Target, BolA-like protein: MVGSSDVEERLRTELDVQDLKVQELAGCGTSFALYIVSESFAGKRLLERHKLVNLALAPLMPHIHALSIKKAKTPEEEQGAAEKQKPPSQQQAAAM

Starting antibody Fv, numbered sequentially along each chain: VH: QVQLVQSGAEVKKPGASVKVSCKASGYTLTNHVINWMRQAPGQGLEWMGWIIPKYGITTYADKFQGRVTFTLDTSISTAYMELSRLRSDDTAVYYCARLTMYDLNTNQFYSIWGQGTLVTVSS VL: DVVMTQSPLSLPVTLGQPASISCRSSQSPLNPNGIAIVHWYLQKPGQSPQLLIYLDDRRASGVPDRFSGSGSGTDFTLKISRVEAEDVGVYYCMQLVGQLYTFGQGTKLEIK

Backbone model:
């Protein structure tokens, strides 16, 4: 019943999303990996970003077996991670 | 300008049903969650449940399971709450709301509530 | 089911003084049903409620910075650094876990 397009639509409805990939995972039940670039994450730490995603997806959660947030970055963080000359410590901070 | 406008006050007898409407104006009813709450006179807020308009997926608080039904008519941007087998302790103001919405201008959240609908249940 | 317990239920405050309202969840912070999220709403006299704090400690749009939220696990607090006349009303905490919301009983703030 719940597919990746439903998850994508919920996230785009509830957050200011600049880039989004919802990947269905093989295995038990309906499971997704999420890669999200959103201005709504600005000024928020990783746990808060996860809470925003859970808030957006709450109505679908009974129909989701597993959810993995692989990327939750701001557009600024994503742009910085793409630059070729970066201090190593900044790369590790962006990956959280 | 986004608003939720609810139907007018109702007086019902015990055992009857009531159906409260909640119309979105200035905004099309979309994949935004619509929550229903109530507040008995002089009492606190109670969450009754929610519906996602696009999918018609509903969640009801345990207290109201079996007595409440949420429906919608997307063609007129209207959500409905129907509560059956009314009792005197169902007398309350009933609210529809979008409890959290993202504000692109402030990058913060806000809420949108209907004005409330008084349902009085008396013999 | 989750129970949210607010304290105090009645809060008379002198204008310009701080106020603090606590909210305690009966749900364990290690609950397997999902991440707990707390919001705060203010219902001013004669009005529908309005969002005040979201995600435990974030101010909603247009909310003055004299309001702050804090908390973790099962204990959450709303603070007003300096109470103004327009702050009168009933404050509700509300917890989302999984797909279920639960309101606290409300705290009525009055100017004494």
């Amino acid at each position: 019943m719940v597919g990746s397009s439903d998850v994508e639509e919920r996230l785009r409805t509830e957050l200011d999303v600049q880039d989004l990939k919802v990947q269905e995972l093989a295995g038990c039940g309906t499971s997704f990996a999420l890669y999200i670039v959103s201005e709504s994450f600005a000024g928020k730490r990783l746990l808060e970003r996860h809470k925003l995603v859970n808030l957006a997806l709450a109505p679908l959660m009974p129909h989701i077996h597993a959810l993995s947030i692989k990327k939750a970055k701001t557009p600024e963080e994503e742009q910085g991670a793409a630059e070729k000359q970066k201090p190593p410590s900044q790369q590790q901070a962006a990956a959280m | 300008q986004v608003q939720l406008v609810q139907s007018g006050a109702e007086v019902k007898k015990p055992g009857a049903s009531v159906k409260v409407s909640c119309k979105a104006s200035g905004y099309t009813l979309t994949n935004h969650v619509i929550n229903w709450m109530r507040q008995a006179p002089g009492q606190g807020l109670e969450w009754m449940g929610w519906i996602i308009p696009k999918y018609g997926i509903t969640t009801y608080a345990d207290k109201f399971q079996g007595r409440v039904t949420f429906t919608l008519d997307t063609s007129i941007s209207t959500a409905y709450m129907e509560l059956s087998r009314l009792r005197s302790d169902d007398t309350a103001v009933y609210y529809c709301a979008r409890l959290t919405m993202y504000d692109l201008n402030t990058n913060q959240f806000y809420s949108i509530w209907g004005q409330g609908t008084l349902v009085t249940v008396s013999s | 089911d989750v129970v949210m317990t607010q304290s105090p239920l009645s809060l008379p405050v002198t204008l310009g003084q701080p106020a603090s309202i606590s909210c305690r969840s009966s749900q364990s912070p290690l609950n397997p049903n999902g991440i707990a999220i707390v919001h705060w709403y203010l219902q001013k006299p004669g009005q529908s409620p309005q969002l005040l704090i979201y995600l435990d400690d974030r101010r909603a749009s247009g909310v003055p910075d004299r309001f702050s939220g804090s908390g973790s696990g099962t204990d959450f607090t709303l603070k007003i650094s300096r109470v103004e006349a327009e702050d009168v009303g009933v404050y509700y905490c509300m917890q989302l876990v999984g797909q279920l919301y639960t309101f606290g009983q409300g705290t009525k703030l009055e100017i004494k």

All structures and binding outcomes here are predictions, and none has been tested by experiment.

If heavy-chain p.Asn31Ser and p.Tyr55His and light-chain p.Leu55Glu are made, does binding suffer? Yes, predicted binding suffers badly, and the starting design remains the current lead. Originally, heavy-chain Asn31 and Tyr55 hydrogen-bond along the target's Asp6–Arg10 stretch, while light-chain Leu55 lies against target Lys51 and Leu52. Glutamate may suit that nonpolar contact poorly, but the variant has no reliable placement to show it.

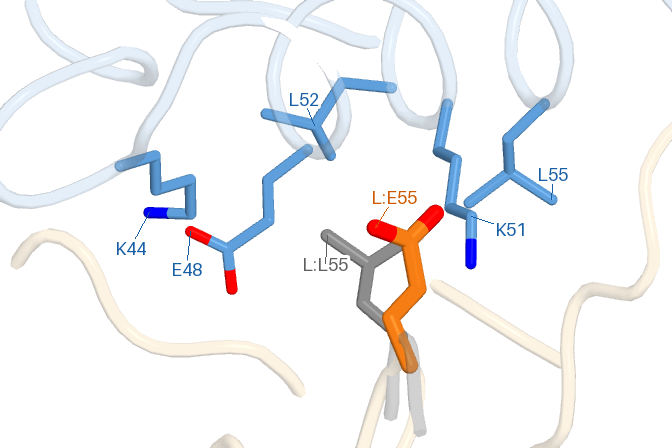
Light-chain p.Leu55Glu is overlaid on the earlier pose (old side chain gray, new orange) beside target Lys51 and Leu52 (blue). These views use one predicted model apiece and draw its polar contacts as dashes; the text goes by what most predictions agree on, which may be fewer bonds.

Supposing the current lead acquires heavy-chain p.Trp50Asp and light-chain p.Tyr54Glu, which way does binding move? Steeply downward, the prediction says. Heavy-chain Trp50 covers target Ala58 and Pro59, a nonpolar patch probably ill served by a small acid. Light-chain Tyr54, in the framework, only grazes target Lys44. Where the variant sits is uncertain.

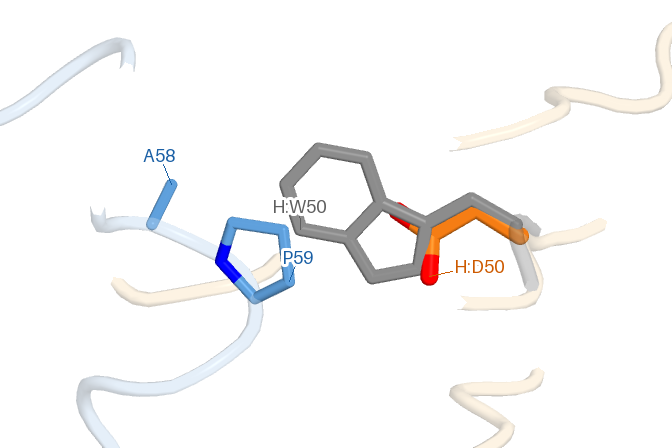
Heavy-chain p.Trp50Asp is overlaid on the earlier pose beside target Ala58 and Pro59.

Does a variant with heavy-chain p.Val33Gly and light-chain p.Ile35Thr and p.Arg58Pro hold the target as well as before? No, its modelled hold is far weaker, with no convincing pose. Heavy-chain Val33 makes little contact, but light-chain Ile35 meets target His50 and Lys51. Light-chain Arg58 bonds to the target's Gly43 backbone and Glu48 side chain, which proline cannot do.

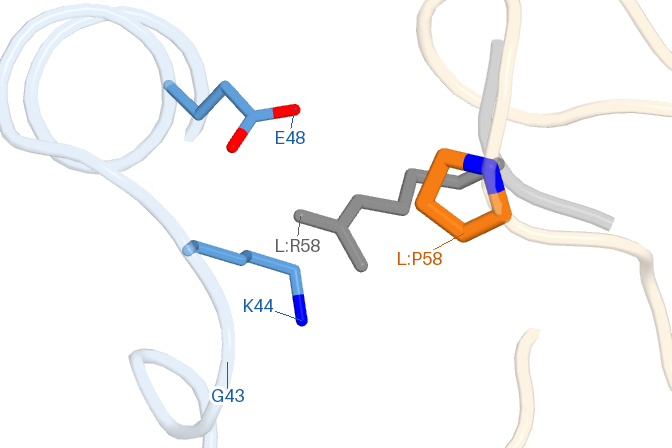
Light-chain p.Arg58Pro is overlaid on the earlier pose beside target Gly43, Lys44 and Glu48.

If heavy-chain p.Phe109Asn and light-chain p.Tyr54Leu are introduced, does binding suffer? Yes, severely in the prediction. Heavy-chain Phe109, in CDR-H3, rests on target Leu52, and the smaller, polar asparagine lets go. The new light-chain leucine finds no lasting partner, and light-chain Arg58 loses its hydrogen bond and salt bridge. Extra heavy-chain packing elsewhere apparently cannot compensate.

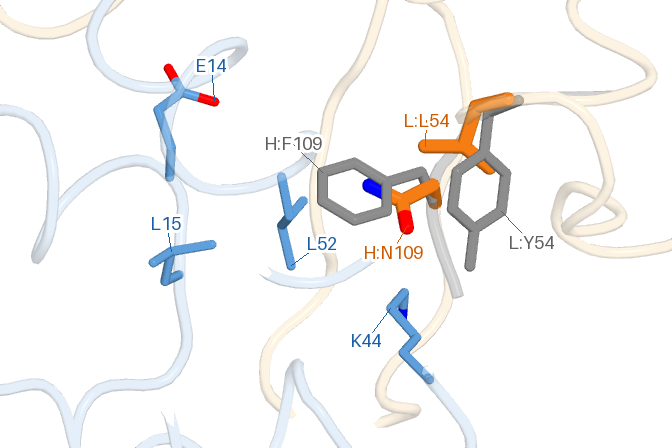
Heavy-chain p.Phe109Asn and light-chain p.Tyr54Leu appear with target Lys44 and Leu52.

With heavy-chain p.Asn31Val and p.Thr100Gln and light-chain p.Ala36Asp added, where does binding go? It is expected to fall. Heavy-chain Val31 keeps the backbone hydrogen bond to target Arg10, and light-chain Asp36 adds one to target Lys51. However, heavy-chain Gln100 only brushes target Leu55, where threonine sits snugly. Packing elsewhere on target Lys51, Leu55 and Ala58 also loosens, perhaps outweighing the new bond.

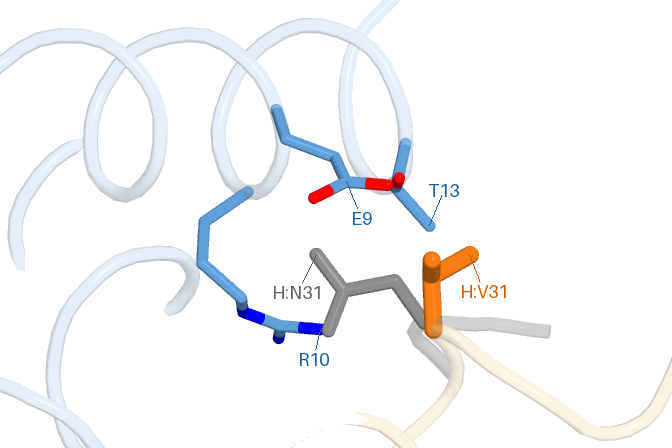
Heavy-chain p.Asn31Val appears with target Glu9, Arg10 and Thr13.

Is the grip as good with heavy-chain p.Asn31Glu and light-chain p.Ala36Lys? No, it is computed to be much poorer. Heavy-chain Asn31 sits against target Glu9, and light-chain Ala36 skims target Lys51, so both mutations could bring like charges together. Without a dependable pose, that repulsion remains an inference.

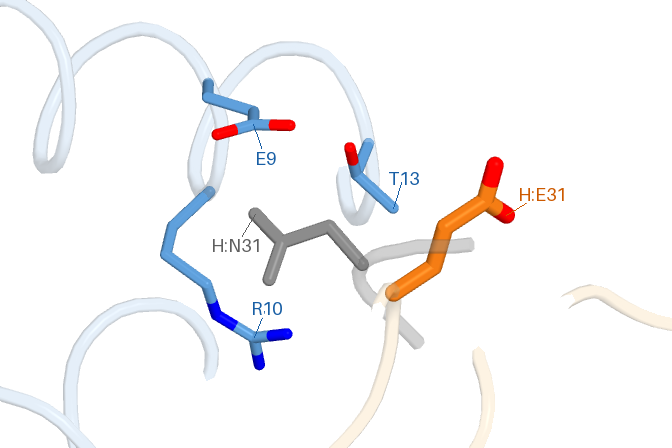
Heavy-chain p.Asn31Glu appears with target Glu9, Arg10 and Thr13.

If a step combines heavy-chain p.Asn31Tyr and p.Asn107Arg with light-chain p.Tyr54Trp, does binding suffer? Yes, predicted binding drops sharply, and the pose becomes uncertain. Heavy-chain Asn31 fits closely at target Glu9 and Arg10, while the other two positions lightly touch target Lys44. All three side chains grow, so crowding is possible.

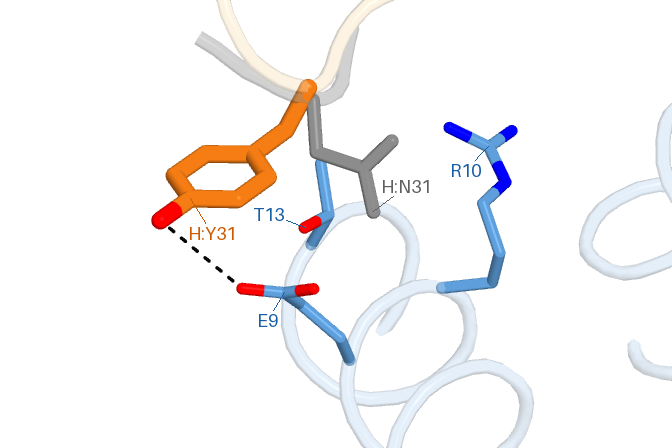
Heavy-chain p.Asn31Tyr appears with target Glu9, Arg10 and Thr13.

Should the current lead take on heavy-chain p.Ile52Trp and p.Thr100Val, which way does binding move? Downward, by prediction. Tryptophan keeps isoleucine's contact with target Pro59 and also reaches target Arg10 and Leu60, while valine meets target Leu55 as threonine does. The contacts do not explain the decline.

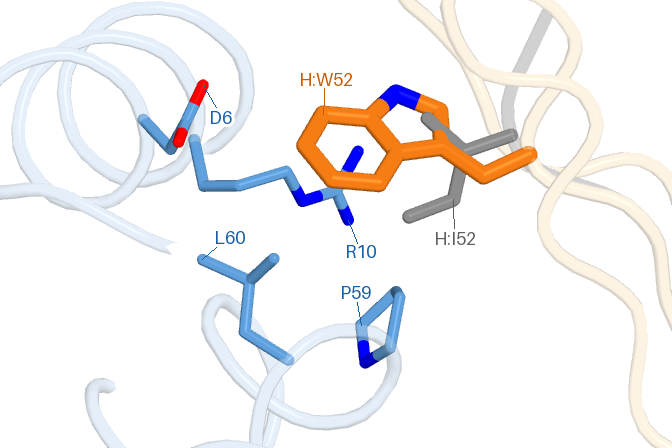
Heavy-chain p.Ile52Trp appears with target Arg10, Pro59 and Leu60.

Does a variant with light-chain p.Tyr54Asp and p.Arg58Lys hold on as well? No, its predicted hold is far weaker. Lysine preserves the salt bridge to target Glu48 but loses arginine's contacts with target Gly43 and Lys44, while aspartate merely grazes target Leu55. Heavy-chain contacts with target Arg10 and Asp16 also lapse, suggesting a disturbance across the interface.

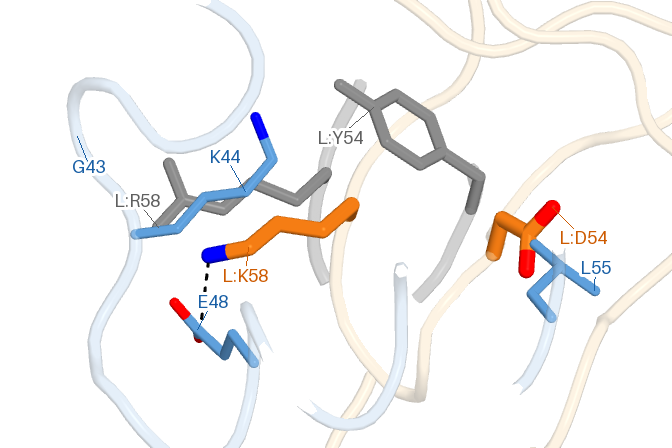
Light-chain p.Arg58Lys and p.Tyr54Asp appear with target Gly43, Lys44, Glu48 and Leu55.

If heavy-chain p.Phe109Trp joins light-chain p.His39Tyr and p.Tyr54Gln, does binding suffer? Yes, modelled binding deteriorates greatly, leaving no trustworthy pose. Heavy-chain Phe109 leans on target Leu52 and light-chain His39 brushes target Leu55, where larger rings may not fit. Light-chain Tyr54 may also matter despite scarcely reaching the target: every variant replacing it fares much worse, though none changes it alone.

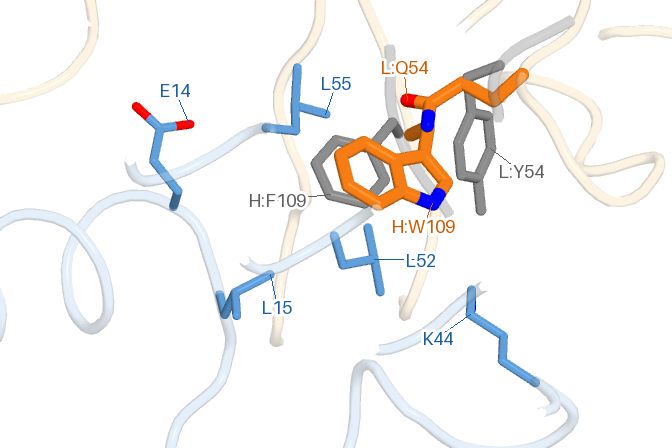
Heavy-chain p.Phe109Trp and light-chain p.Tyr54Gln are overlaid on the earlier pose beside target Lys44, Leu52 and Leu55.

Supposing the current lead acquires heavy-chain p.Ile57Leu and light-chain p.Arg58Leu, where does binding go? Upward in the prediction, and this variant becomes the current lead. Light-chain Leu58 gives up arginine's hydrogen bond and salt bridge but nestles against target Lys44 and Glu48, perhaps using their hydrocarbon stems while avoiding repulsion from the lysine. Heavy-chain Leu57 only skims target Pro59, much as isoleucine skims target Leu60. Elsewhere, light-chain Gln99 gains a hydrogen bond to the target's Pro59 backbone. Neither mutation can be credited separately.

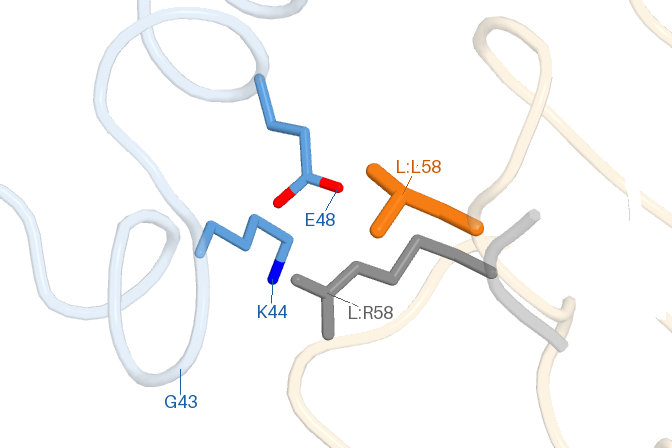
Light-chain p.Arg58Leu appears with target Gly43, Lys44 and Glu48.

Does the current lead keep its grip after heavy-chain p.Tyr102Ala and light-chain p.Leu55Arg? No, the computed grip is much weaker and the placement unreliable. Alanine removes a tyrosine that lies against target Asp16 and hydrogen-bonds to target Ser40. Arginine puts a probably unwelcome positive charge where leucine meets target Lys51, Leu52 and Leu55.

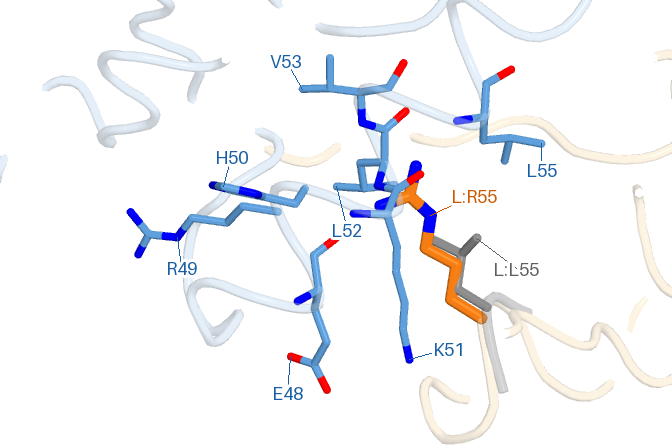
Light-chain p.Leu55Arg is overlaid on the earlier pose beside target Lys51, Leu52 and Leu55.

If heavy-chain p.Trp50Leu and light-chain p.Ile37Ser are made, does binding suffer? Yes, a large loss is predicted. Tryptophan covers target Ala58 and Pro59, and isoleucine covers target Leu55, but neither smaller replacement stays in contact. Since leucine is still nonpolar, reach seems to matter as well as chemistry.

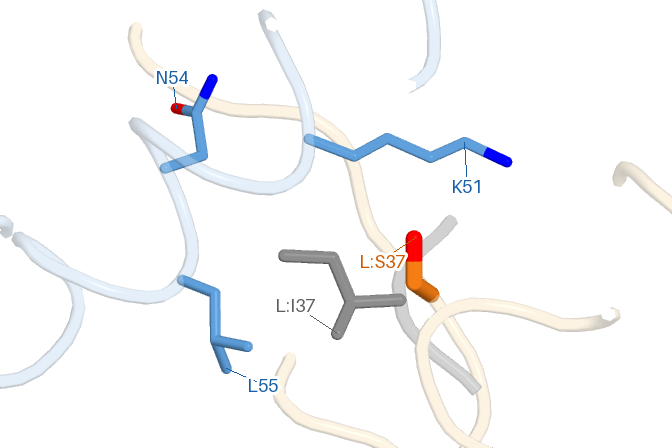
Light-chain p.Ile37Ser appears with target Lys51, Asn54 and Leu55.

With heavy-chain p.Leu57Tyr and light-chain p.Asn31Gln and p.Leu58Arg added, which way does binding move? It is expected to fall a long way. Tyrosine gains packing on target Val2, Leu60 and His63, while glutamine loses a faint contact with target Asn54. The restored arginine recovers its bonds but sits close to the like charge of target Lys44. Heavy-chain hydrogen bonds to target Glu9 and Lys44 disappear, which may contribute.

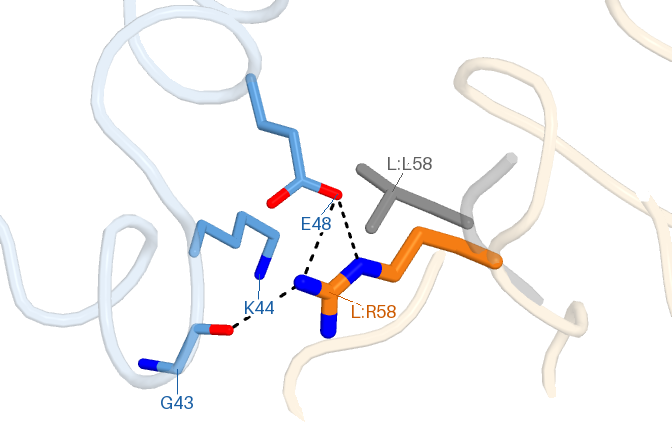
Light-chain p.Leu58Arg appears with target Gly43, Lys44 and Glu48.

Does a variant with heavy-chain p.Tyr55Phe and p.Leu104Lys and light-chain p.Val97Asn hold on as well as before? Yes, it is predicted to hold even better, and it becomes the current lead. Phenylalanine trades tyrosine's hydrogen bond to target Glu9 for packing against target Asp6. Lysine keeps leucine's contact with target Asp16 and may complement its charge, although no salt bridge appears. Light-chain position 97 has no lasting contact before or after, while light-chain Asn33 gains a hydrogen bond to target Asn54. Each mutation's share is unknown.

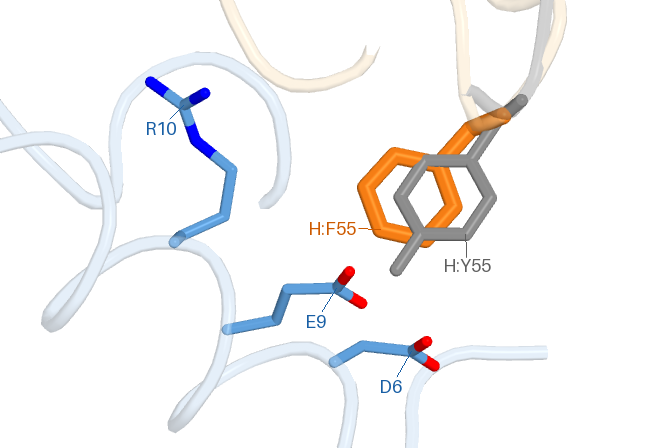
Heavy-chain p.Tyr55Phe appears with target Asp6, Glu9 and Arg10.

Which design comes out best overall? It carries heavy-chain p.Tyr55Phe, p.Ile57Leu and p.Leu104Lys with light-chain p.Arg58Leu and p.Val97Asn, and its predicted binding is far better than the start's: VH: QVQLVQSGAEVKKPGASVKVSCKASGYTLTNHVINWMRQAPGQGLEWMGWIIPKFGLTTYADKFQGRVTFTLDTSISTAYMELSRLRSDDTAVYYCARLTMYDKNTNQFYSIWGQGTLVTVSS VL: DVVMTQSPLSLPVTLGQPASISCRSSQSPLNPNGIAIVHWYLQKPGQSPQLLIYLDDLRASGVPDRFSGSGSGTDFTLKISRVEAEDVGVYYCMQLNGQLYTFGQGTKLEIK

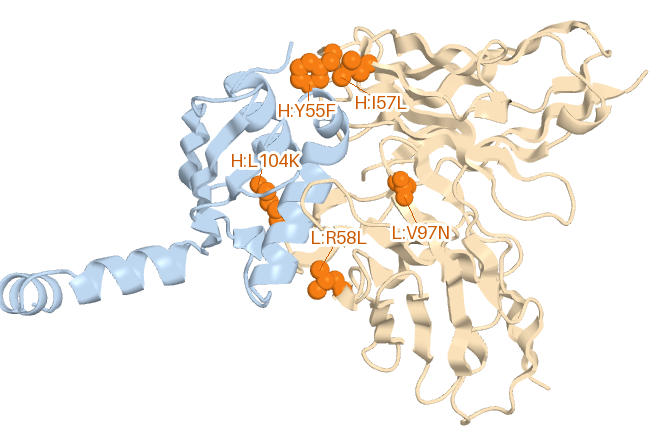
The final complex shows the target in pale blue, the binder in pale orange and the mutated side chains as orange spheres.

What does this target want from a binder? The predictions favor nonpolar cover along its helical Lys51–Pro59 stretch: aromatic heavy-chain Trp50 and Phe109, aliphatic light-chain Ile37 and Leu55, and modestly sized heavy-chain Ile52 and Thr100. Around that patch, they favor keeping heavy-chain Asn31 and Lys54 as polar partners for target Glu9, heavy-chain Tyr102 at target Asp16 and Ser40, and light-chain Asp56 paired with target Lys51. The best combination also has leucine at light-chain 58, phenylalanine at heavy-chain 55 and lysine at heavy-chain 104.

The predictions disfavor shrinking or charging the central nonpolar residues, bringing like charges together, replacing light-chain Tyr54, and adding bulk merely for more contact. Because every step changes several residues, these preferences for single positions remain inferences.